The binder covers the face of a helix near the target's N terminus, along with the strand leading into it and the C-terminal tail. The target is a RelE/ParE family toxin of a type II toxin-antitoxin system from Eubacteriales, and the binder is a helical miniprotein of 92 residues. None of these binders was made or assayed; all structures and outcomes are computed.

Target sequence: MNVKYRPSAIFDIESTAGYMEHELGNENAARKFRTRILQGISLLKKQPMMGMLLKERFDEIETEIRFFIIDKQIVFYEVNAAIEQIEVIRVLDSRTDYLALLFSQD

Starting binder: MSEVIRERLAQFSQYNGLDFESLLRIFEDADDADDALDRIADYAARNRVSRSALRALVLLVLAKGGDESMSEEEIEEIISEVYREVEAARSR

The two are predicted to dock like this:
Amino acid sequence: MNVKYRPSAIFDIESTAGYMEHELGNENAARKFRTRILQGISLLKKQPMMGMLLKERFDEIETEIRFFIIDKQIVFYEVNAAIEQIEVIRVLDSRTDYLALLFSQD
Amino acid sequence: MSEVIRERLAQFSQYNGLDFESLLRIFEDADDADDALDRIADYAARNRVSRSALRALVLLVLAKGGDESMSEEEIEEIISEVYREVEAARSR
Repeated sequence: MNVKYRPSAIFDIESTAGYMEHELGNENAARKFRTRILQGISLLKKQPMMGMLLKERFDEIETEIRFFIIDKQIVFYEVNAAIEQIEVIRVLDSRTDYLALLFSQD
Repeated sequence: MSEVIRERLAQFSQYNGLDFESLLRIFEDADDADDALDRIADYAARNRVSRSALRALVLLVLAKGGDESMSEEEIEEIISEVYREVEAARSR
């Protein structure tokens, strides 16, 4: 399966890593964060259904978006089996209003 | 420009010590993504934007331009092209 990214998802990763690097002064944490997130996303190529369906976690949500958590960051993705594609949608801190951010219109 | 993109730009500018009003004007005034990227390269050539900050600005332009899914390679090619443009502008 092929992995594609919404630019927003990569921006999420870079914003969090940038915060660790510049506001916290911790380049090592930023590097580990990038590595762990990307390794987790890489596992989707072999196990596309490893994340939980969002609608199974939250009752009122009509979606096929899946998620998994690494280091308090939630990776939101969707599987399109018809074209053998995984779409990484967002990578959001679990302590934010992530459902509002995920479903906001731009 | 949506309020969500504006808020992301404001937070980004604060974290990176960049001029929010200047960057906002680029995002509001640009005709399309290519124009926005050219203006960002010019800004980065004049304002000592870090490599990680420039990368994030490019990603925000792409997100505003429809947030269409891309391969990692496609995204990195765009970012690399902007880096080369910044370096060229700094050499002039």

Substitutions always refer to the binder, and each round is compared with the best design so far.

What does p.Arg8Leu do in the binder's first helix?

Prediction: Computed binding goes down sharply. Arg8 hydrogen-bonds to target Ser8, lies against Phe11 and forms a salt bridge with Asp12. With leucine, no reliable binding arrangement emerges, probably because a hydrocarbon side chain cannot supply the polar contacts.

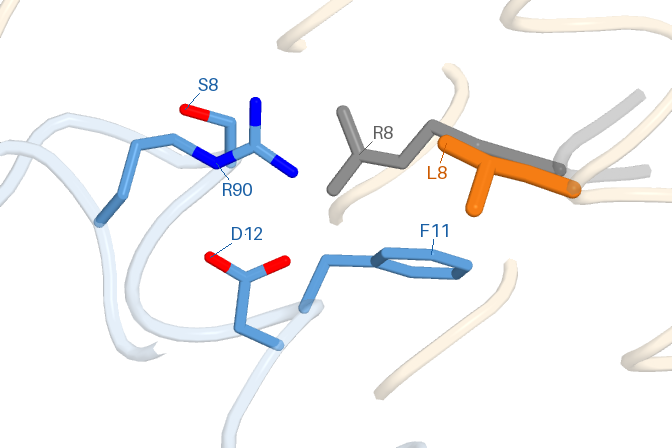
Binder p.Arg8Leu, old side chain gray and new orange, with target Ser8, Phe11, Asp12 and Arg90 in blue. In every panel, a dashed line is a polar contact in that particular model; some don't hold up in repeat predictions, and the text doesn't count them.

What follows from p.Leu59Phe in the fourth helix?

Prediction: The modelled interface improves greatly, and the substitution is kept. Leucine touches target Ile10 and Phe11, while phenylalanine also reaches Pro7, suggesting that the ring fills this hydrophobic patch better. Binder Ser52 gains hydrogen bonds to target Glu21 and Arg34, although binder Arg8 loses its salt bridge.

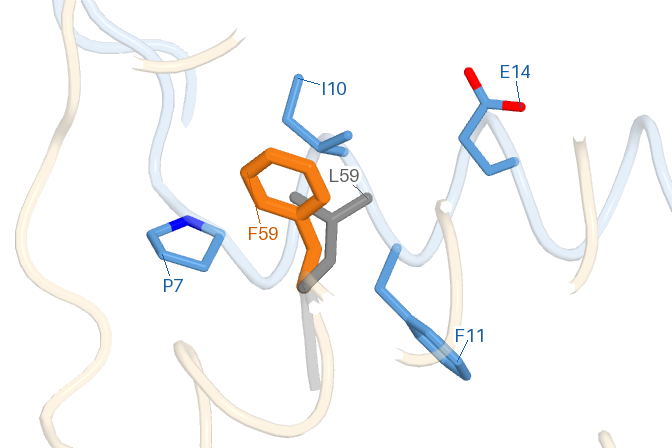
Binder p.Leu59Phe beside target Pro7, Ile10, Phe11 and Glu14.

How do p.Phe12His and p.Tyr15Arg in the first helix fare with p.Arg55Lys in the fourth?

Prediction: Computed binding goes up, and all three are carried forward. His12 retains phenylalanine's contacts with target Phe11 and Ser15, and its polar ring adds a hydrogen bond to that serine. Arg15 stays against target Tyr19 but loses a backbone hydrogen bond to His22. Lys55 touches target Glu14 without the earlier salt bridge or the close approach to positively charged Arg34. The new hydrogen bond and reduced repulsion may both help, but neither is isolated.

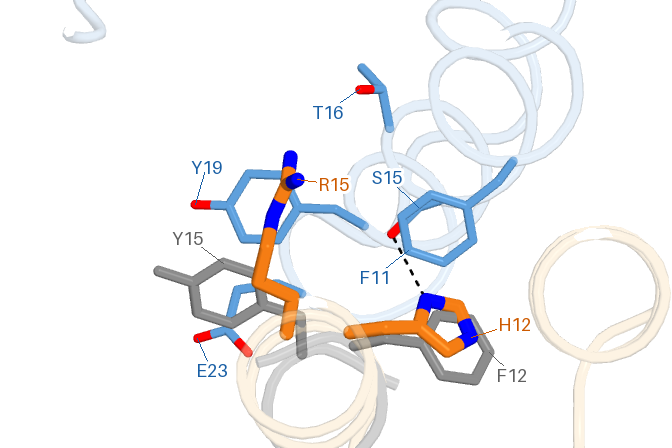
Binder p.Tyr15Arg and p.Phe12His with target Phe11, Ser15, Tyr19 and Glu23.

What happens with p.Val4Leu and p.Arg8Gln in the first helix, plus p.Ser71Tyr in a loop?

Prediction: The modelled interface deteriorates severely, leaving no dependable complex. Beforehand, Val4 rests on target Ser104 and Gln105, Arg8 engages target Ser8 and Phe11, and Ser71 only grazes the target. Losing arginine is a plausible cause, given the first round, though the other substitutions may contribute.

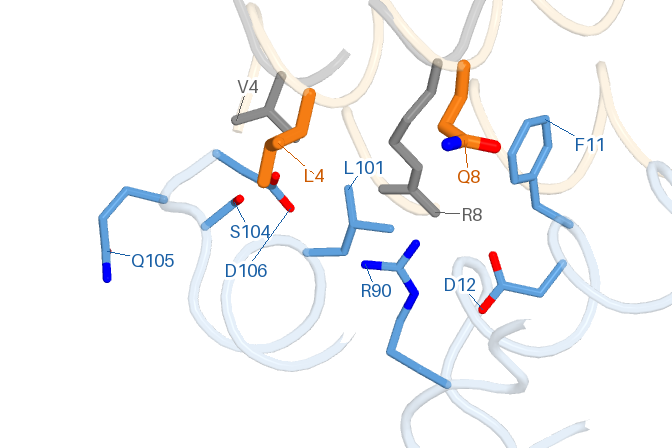
Binder p.Arg8Gln and p.Val4Leu, overlaid on the earlier pose, near target Phe11, Asp12, Ser104 and Gln105.

What is the effect of p.Met70Val, in the loop before the fifth helix?

Prediction: Computed binding holds about steady, and methionine stays. Either residue makes a backbone-to-backbone hydrogen bond with target Tyr5, a link that needs no particular side chain, which may explain the tolerance.

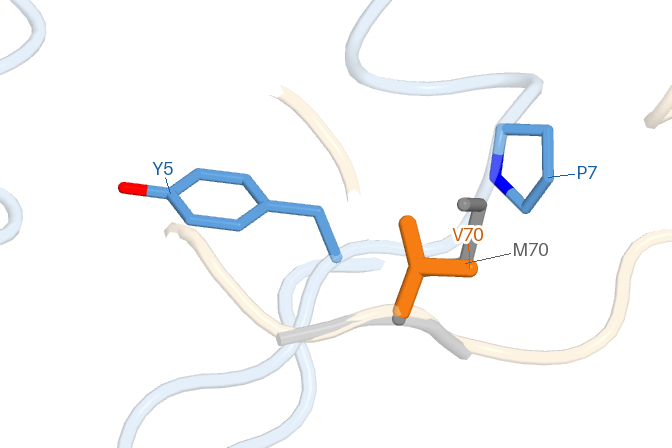
Binder p.Met70Val next to target Tyr5 and Pro7.

How does the design respond to p.Leu60Tyr in the fourth helix?

Prediction: Computed binding goes down steeply. Both side chains touch target Phe11, but with tyrosine, binder Ser2 and Arg8 lose packing against target Asp106 and Ser8, respectively, while binder Ala63 gains contacts. The larger, more polar ring may shift how the helices sit.

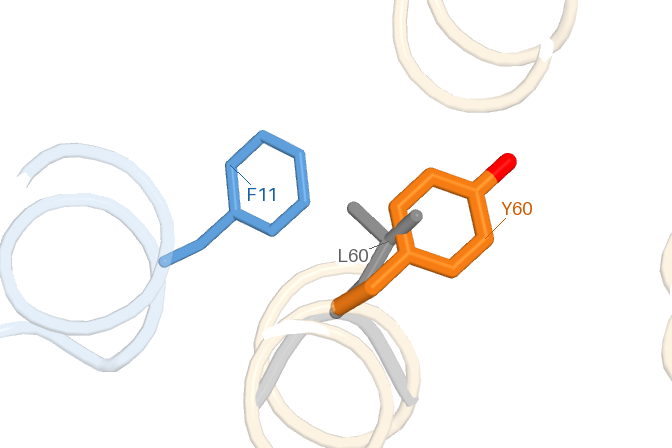
Binder p.Leu60Tyr with target Phe11.

What comes of combining p.Val4Ala, p.His12Leu and the loop substitution p.Asp67Tyr?

Prediction: Computed binding is about the same, and none is adopted. Leu12 still contacts target Phe11 and Ser15 but lacks histidine's hydrogen bond. Tyr67 gives up aspartate's hydrogen bonds to target Ser8, and Ala4 hardly reaches the target's tail. A new salt bridge from binder Arg8 to target Asp106 may offset these losses.

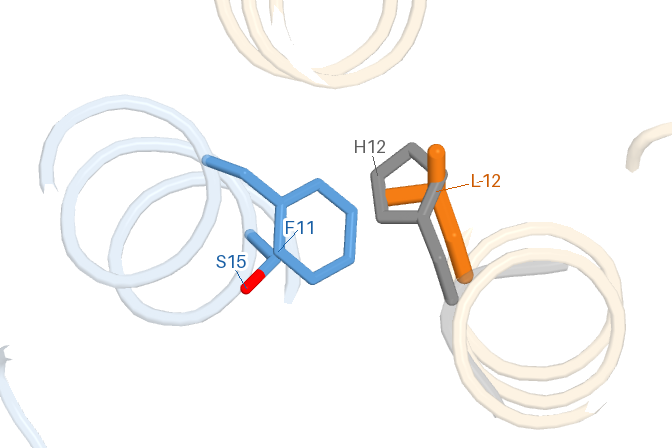
Binder p.His12Leu beside target Phe11 and Ser15.

What if p.Arg8Gln and p.Asn16Pro in the first helix accompany p.Ala63Glu in the fourth?

Prediction: The modelled interface deteriorates drastically, and the binder cannot be placed with confidence. Arg8 and Asn16 ordinarily hydrogen-bond to target Ser8 and the Tyr19 backbone, respectively. Besides putting those bonds at risk, the set introduces a proline that could disturb the helix and a negative charge near target Asp106. Any of these could be responsible.

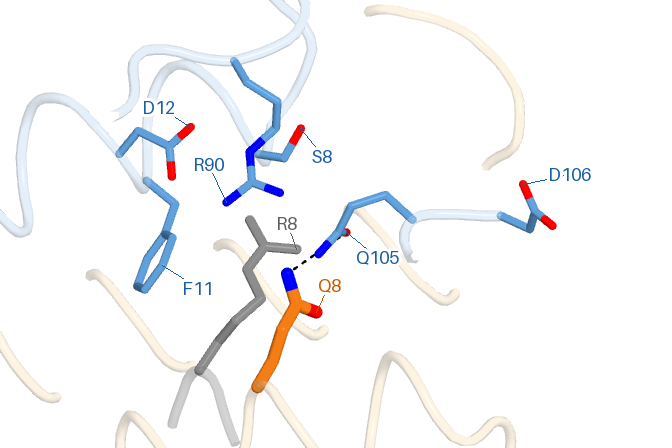
Binder p.Arg8Gln among target Ser8, Phe11, Asp12 and Arg90.

Where does p.Ala56Arg in the fourth helix lead, together with p.Asp67Gln and p.Ser71Tyr?

Prediction: Computed binding goes far down, with no trustworthy placement of the binder. Ala56 normally nestles against target Phe11, Glu14 and Ser15, where arginine may be too large. The replaced Asp67 also supplies hydrogen bonds to target Ser8, so the cause remains uncertain.

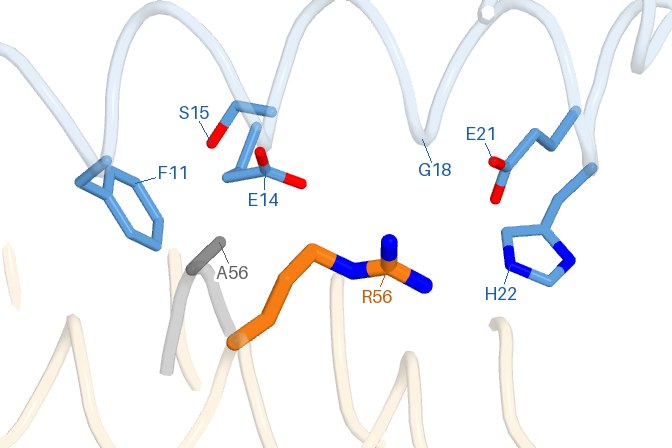
Binder p.Ala56Arg with target Phe11, Glu14, Ser15 and Gly18.

What do p.Ile5Val in the first helix and p.Lys55Arg and p.Ala63Arg in the fourth do together?

Prediction: There is little change in computed binding, and the set is left behind. Arg63 adds a hydrogen bond to target Ser8 and a salt bridge to Asp106, while Val5 loses isoleucine's faint contact with that aspartate. Arg55 regains the salt bridge to target Glu14 but again approaches Arg34. Gains and costs may cancel.

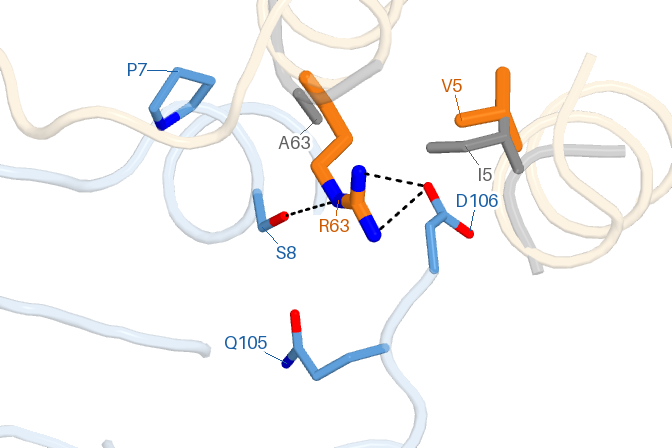
Binder p.Ala63Arg and p.Ile5Val near target Pro7, Ser8, Gln105 and Asp106.

How does p.His12Arg turn out?

Prediction: The modelled interface deteriorates sharply. Histidine sits against target Phe11 and hydrogen-bonds to Ser15, whereas the arginine variant finds no convincing fit. Since phenylalanine and leucine are also accommodated here, arginine's length or charge is the likely difficulty.

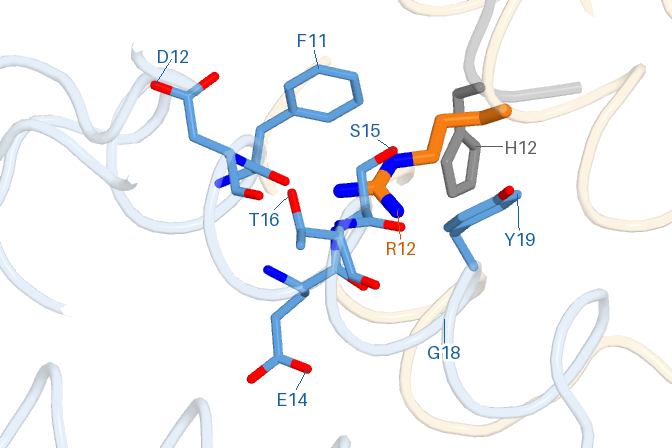
Binder p.His12Arg, overlaid on the earlier pose, with target Phe11, Asp12, Ser15 and Tyr19.

What results from p.Val4Ala, p.Ala56Leu and p.Met70Glu?

Prediction: Computed binding goes down by a wide margin. Leu56 touches target Phe11, Glu14 and Ser15 as alanine does, but binder His12 loses its contact with target Phe11 and its hydrogen bond to Ser15. Glu70 keeps the backbone link, and Ala4 only brushes the target's tail. Leucine may crowd the histidine, though this round does not isolate it.

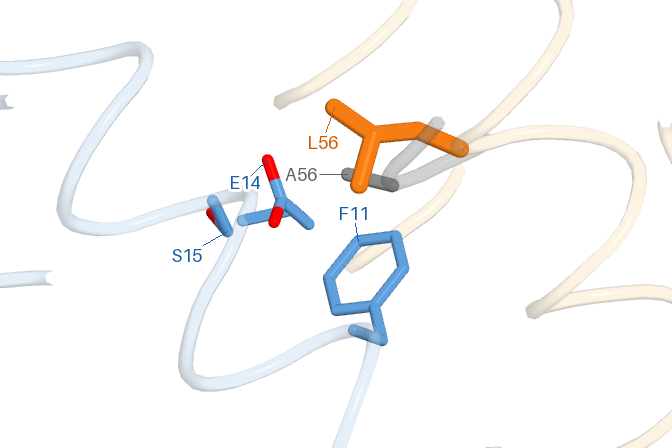
Binder p.Ala56Leu beside target Phe11, Glu14 and Ser15.

What does p.Ala56Arg do on its own?

Prediction: The modelled interface deteriorates greatly. Arg56 hydrogen-bonds to the backbone of target Glu14, but loses alanine's contact with Ser15 and brings positive charge near Arg34. Binder Arg8 also loses its hold on target Ser8, and binder His12 on target Phe11. Taken with the leucine variant, this suggests room for only a small side chain.

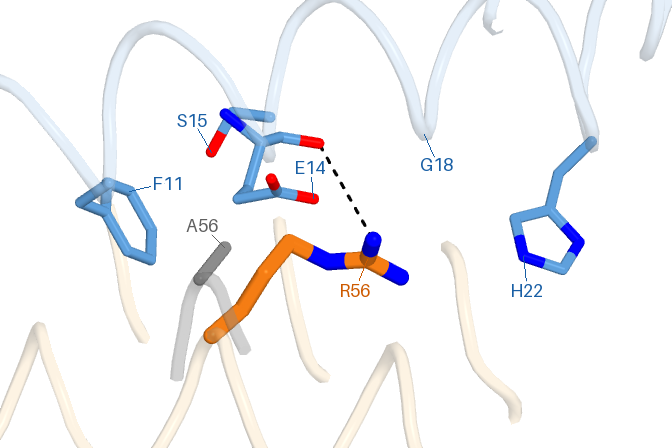
Binder p.Ala56Arg near target Phe11, Glu14, Ser15 and His22.

What about p.Gly17Leu, in the loop after the first helix?

Prediction: Computed binding goes down heavily. Gly17 just skims target His22, whereas Leu17 meets target Lys4, Arg6 and Glu87 because the binder docks differently. Glycine may permit a turn that leucine disfavors, but the contacts alone do not explain the move.

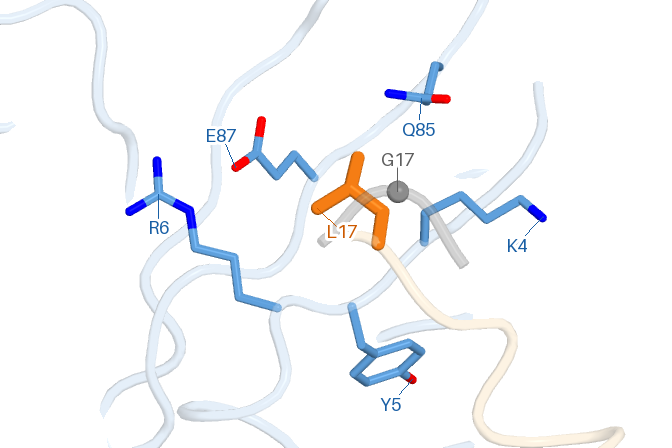
Binder p.Gly17Leu, with the old binder overlaid on the new pose, near target Lys4, Arg6 and Glu87.

How do p.Arg15Lys, p.Leu60Ala and the fifth-helix substitution p.Glu72Lys fare?

Prediction: The modelled interface deteriorates. Lys15 still touches target Tyr19 and Ala60 still touches target Phe11, but Lys72 loses glutamate's contact with target Tyr5. That loss or alanine's smaller hydrophobic surface could account for the decline.

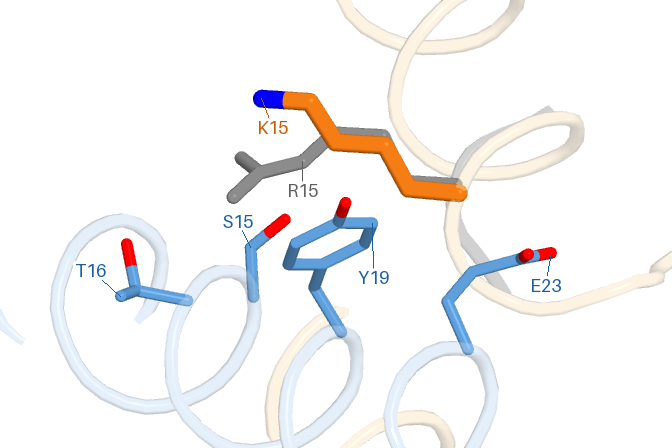
Binder p.Arg15Lys with target Ser15, Thr16, Tyr19 and Glu23.

What happens with p.Glu68Val, in the loop before the fifth helix?

Prediction: Computed binding is essentially unchanged, so glutamate remains. Both side chains only graze target Tyr5 and Pro7, probably too lightly for their chemistry to matter.

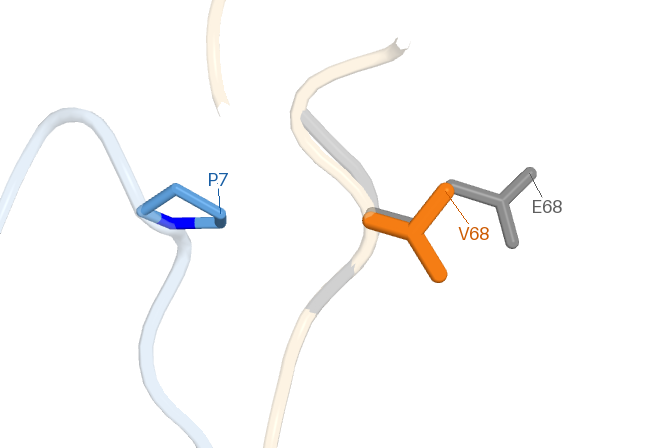
Binder p.Glu68Val near target Pro7.

What is the effect of p.Lys55Gln?

Prediction: Computed binding stays roughly level, and lysine is retained. Neutral glutamine lies against target Glu14 just as lysine does, suggesting that this position does not require a positive charge.

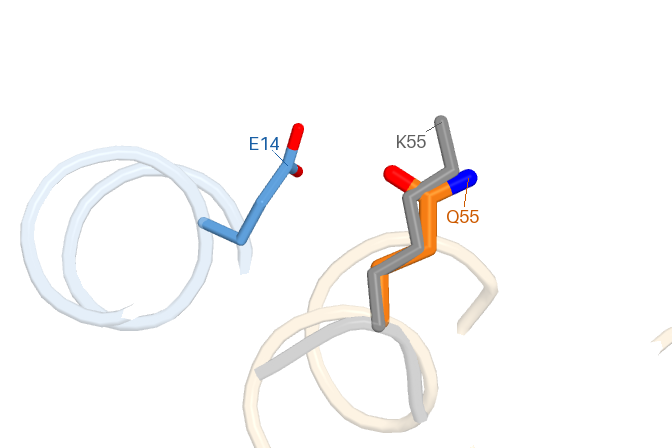
Binder p.Lys55Gln beside target Glu14.

What comes of p.Val4Gln, p.Ile5Val and p.Phe59Trp?

Prediction: Computed binding goes down. Gln4 trades valine's packing on the target's tail for a hydrogen bond to Ser104, and Val5 makes no lasting contact. Trp59 covers target Pro7, Ile10 and Phe11 like phenylalanine, so its extra bulk reaches no new partner. The contacts do not single out a cause.

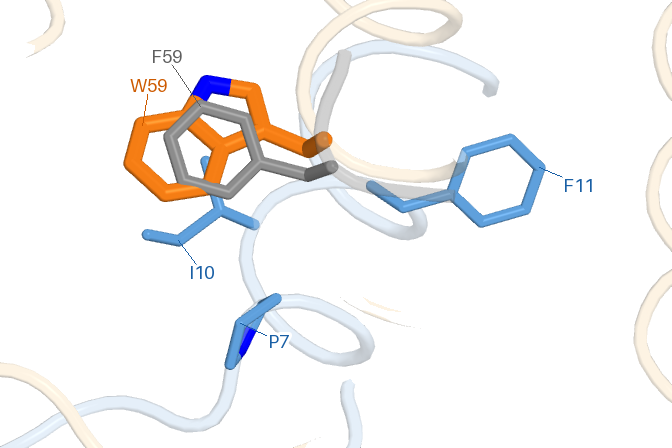
Binder p.Phe59Trp with target Pro7, Ile10 and Phe11.

Which design comes out best overall?

The third round's design, carrying p.Phe12His, p.Tyr15Arg, p.Arg55Lys and p.Leu59Phe, leads with a confidently modelled interface and far better predicted binding than the start.

Final binder: MSEVIRERLAQHSQRNGLDFESLLRIFEDADDADDALDRIADYAARNRVSRSALKALVFLVLAKGGDESMSEEEIEEIISEVYREVEAARSR

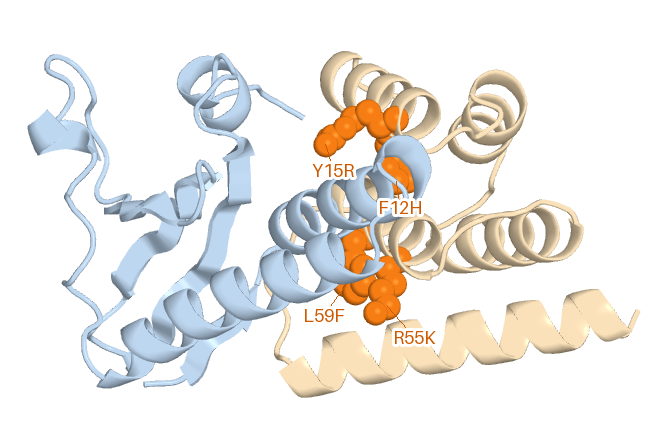
The whole final complex, target pale blue and binder pale orange, with side chains that differ from the start as orange spheres.

What does this target want from a binder?

The predictions favor closely fitted hydrophobic cover for target Pro7, Ile10 and Phe11: phenylalanine at binder position 59, leucine at 60 and a small alanine at 56. Alongside, they favor arginine at 8, spanning target Ser8 and Phe11, and a moderately sized residue such as histidine at 12, against target Phe11 and Ser15.

At the edges, the favored design hydrogen-bonds through binder Ser52 to target Glu14, Glu21 and Arg34, and through the backbone of position 70 to target Tyr5. Binder positions 55, 68 and 70 each tolerate a different side chain. The predictions argue against replacing binder Arg8, and against arginine at 12, leucine at 17, bulk at 56 and tyrosine at 60.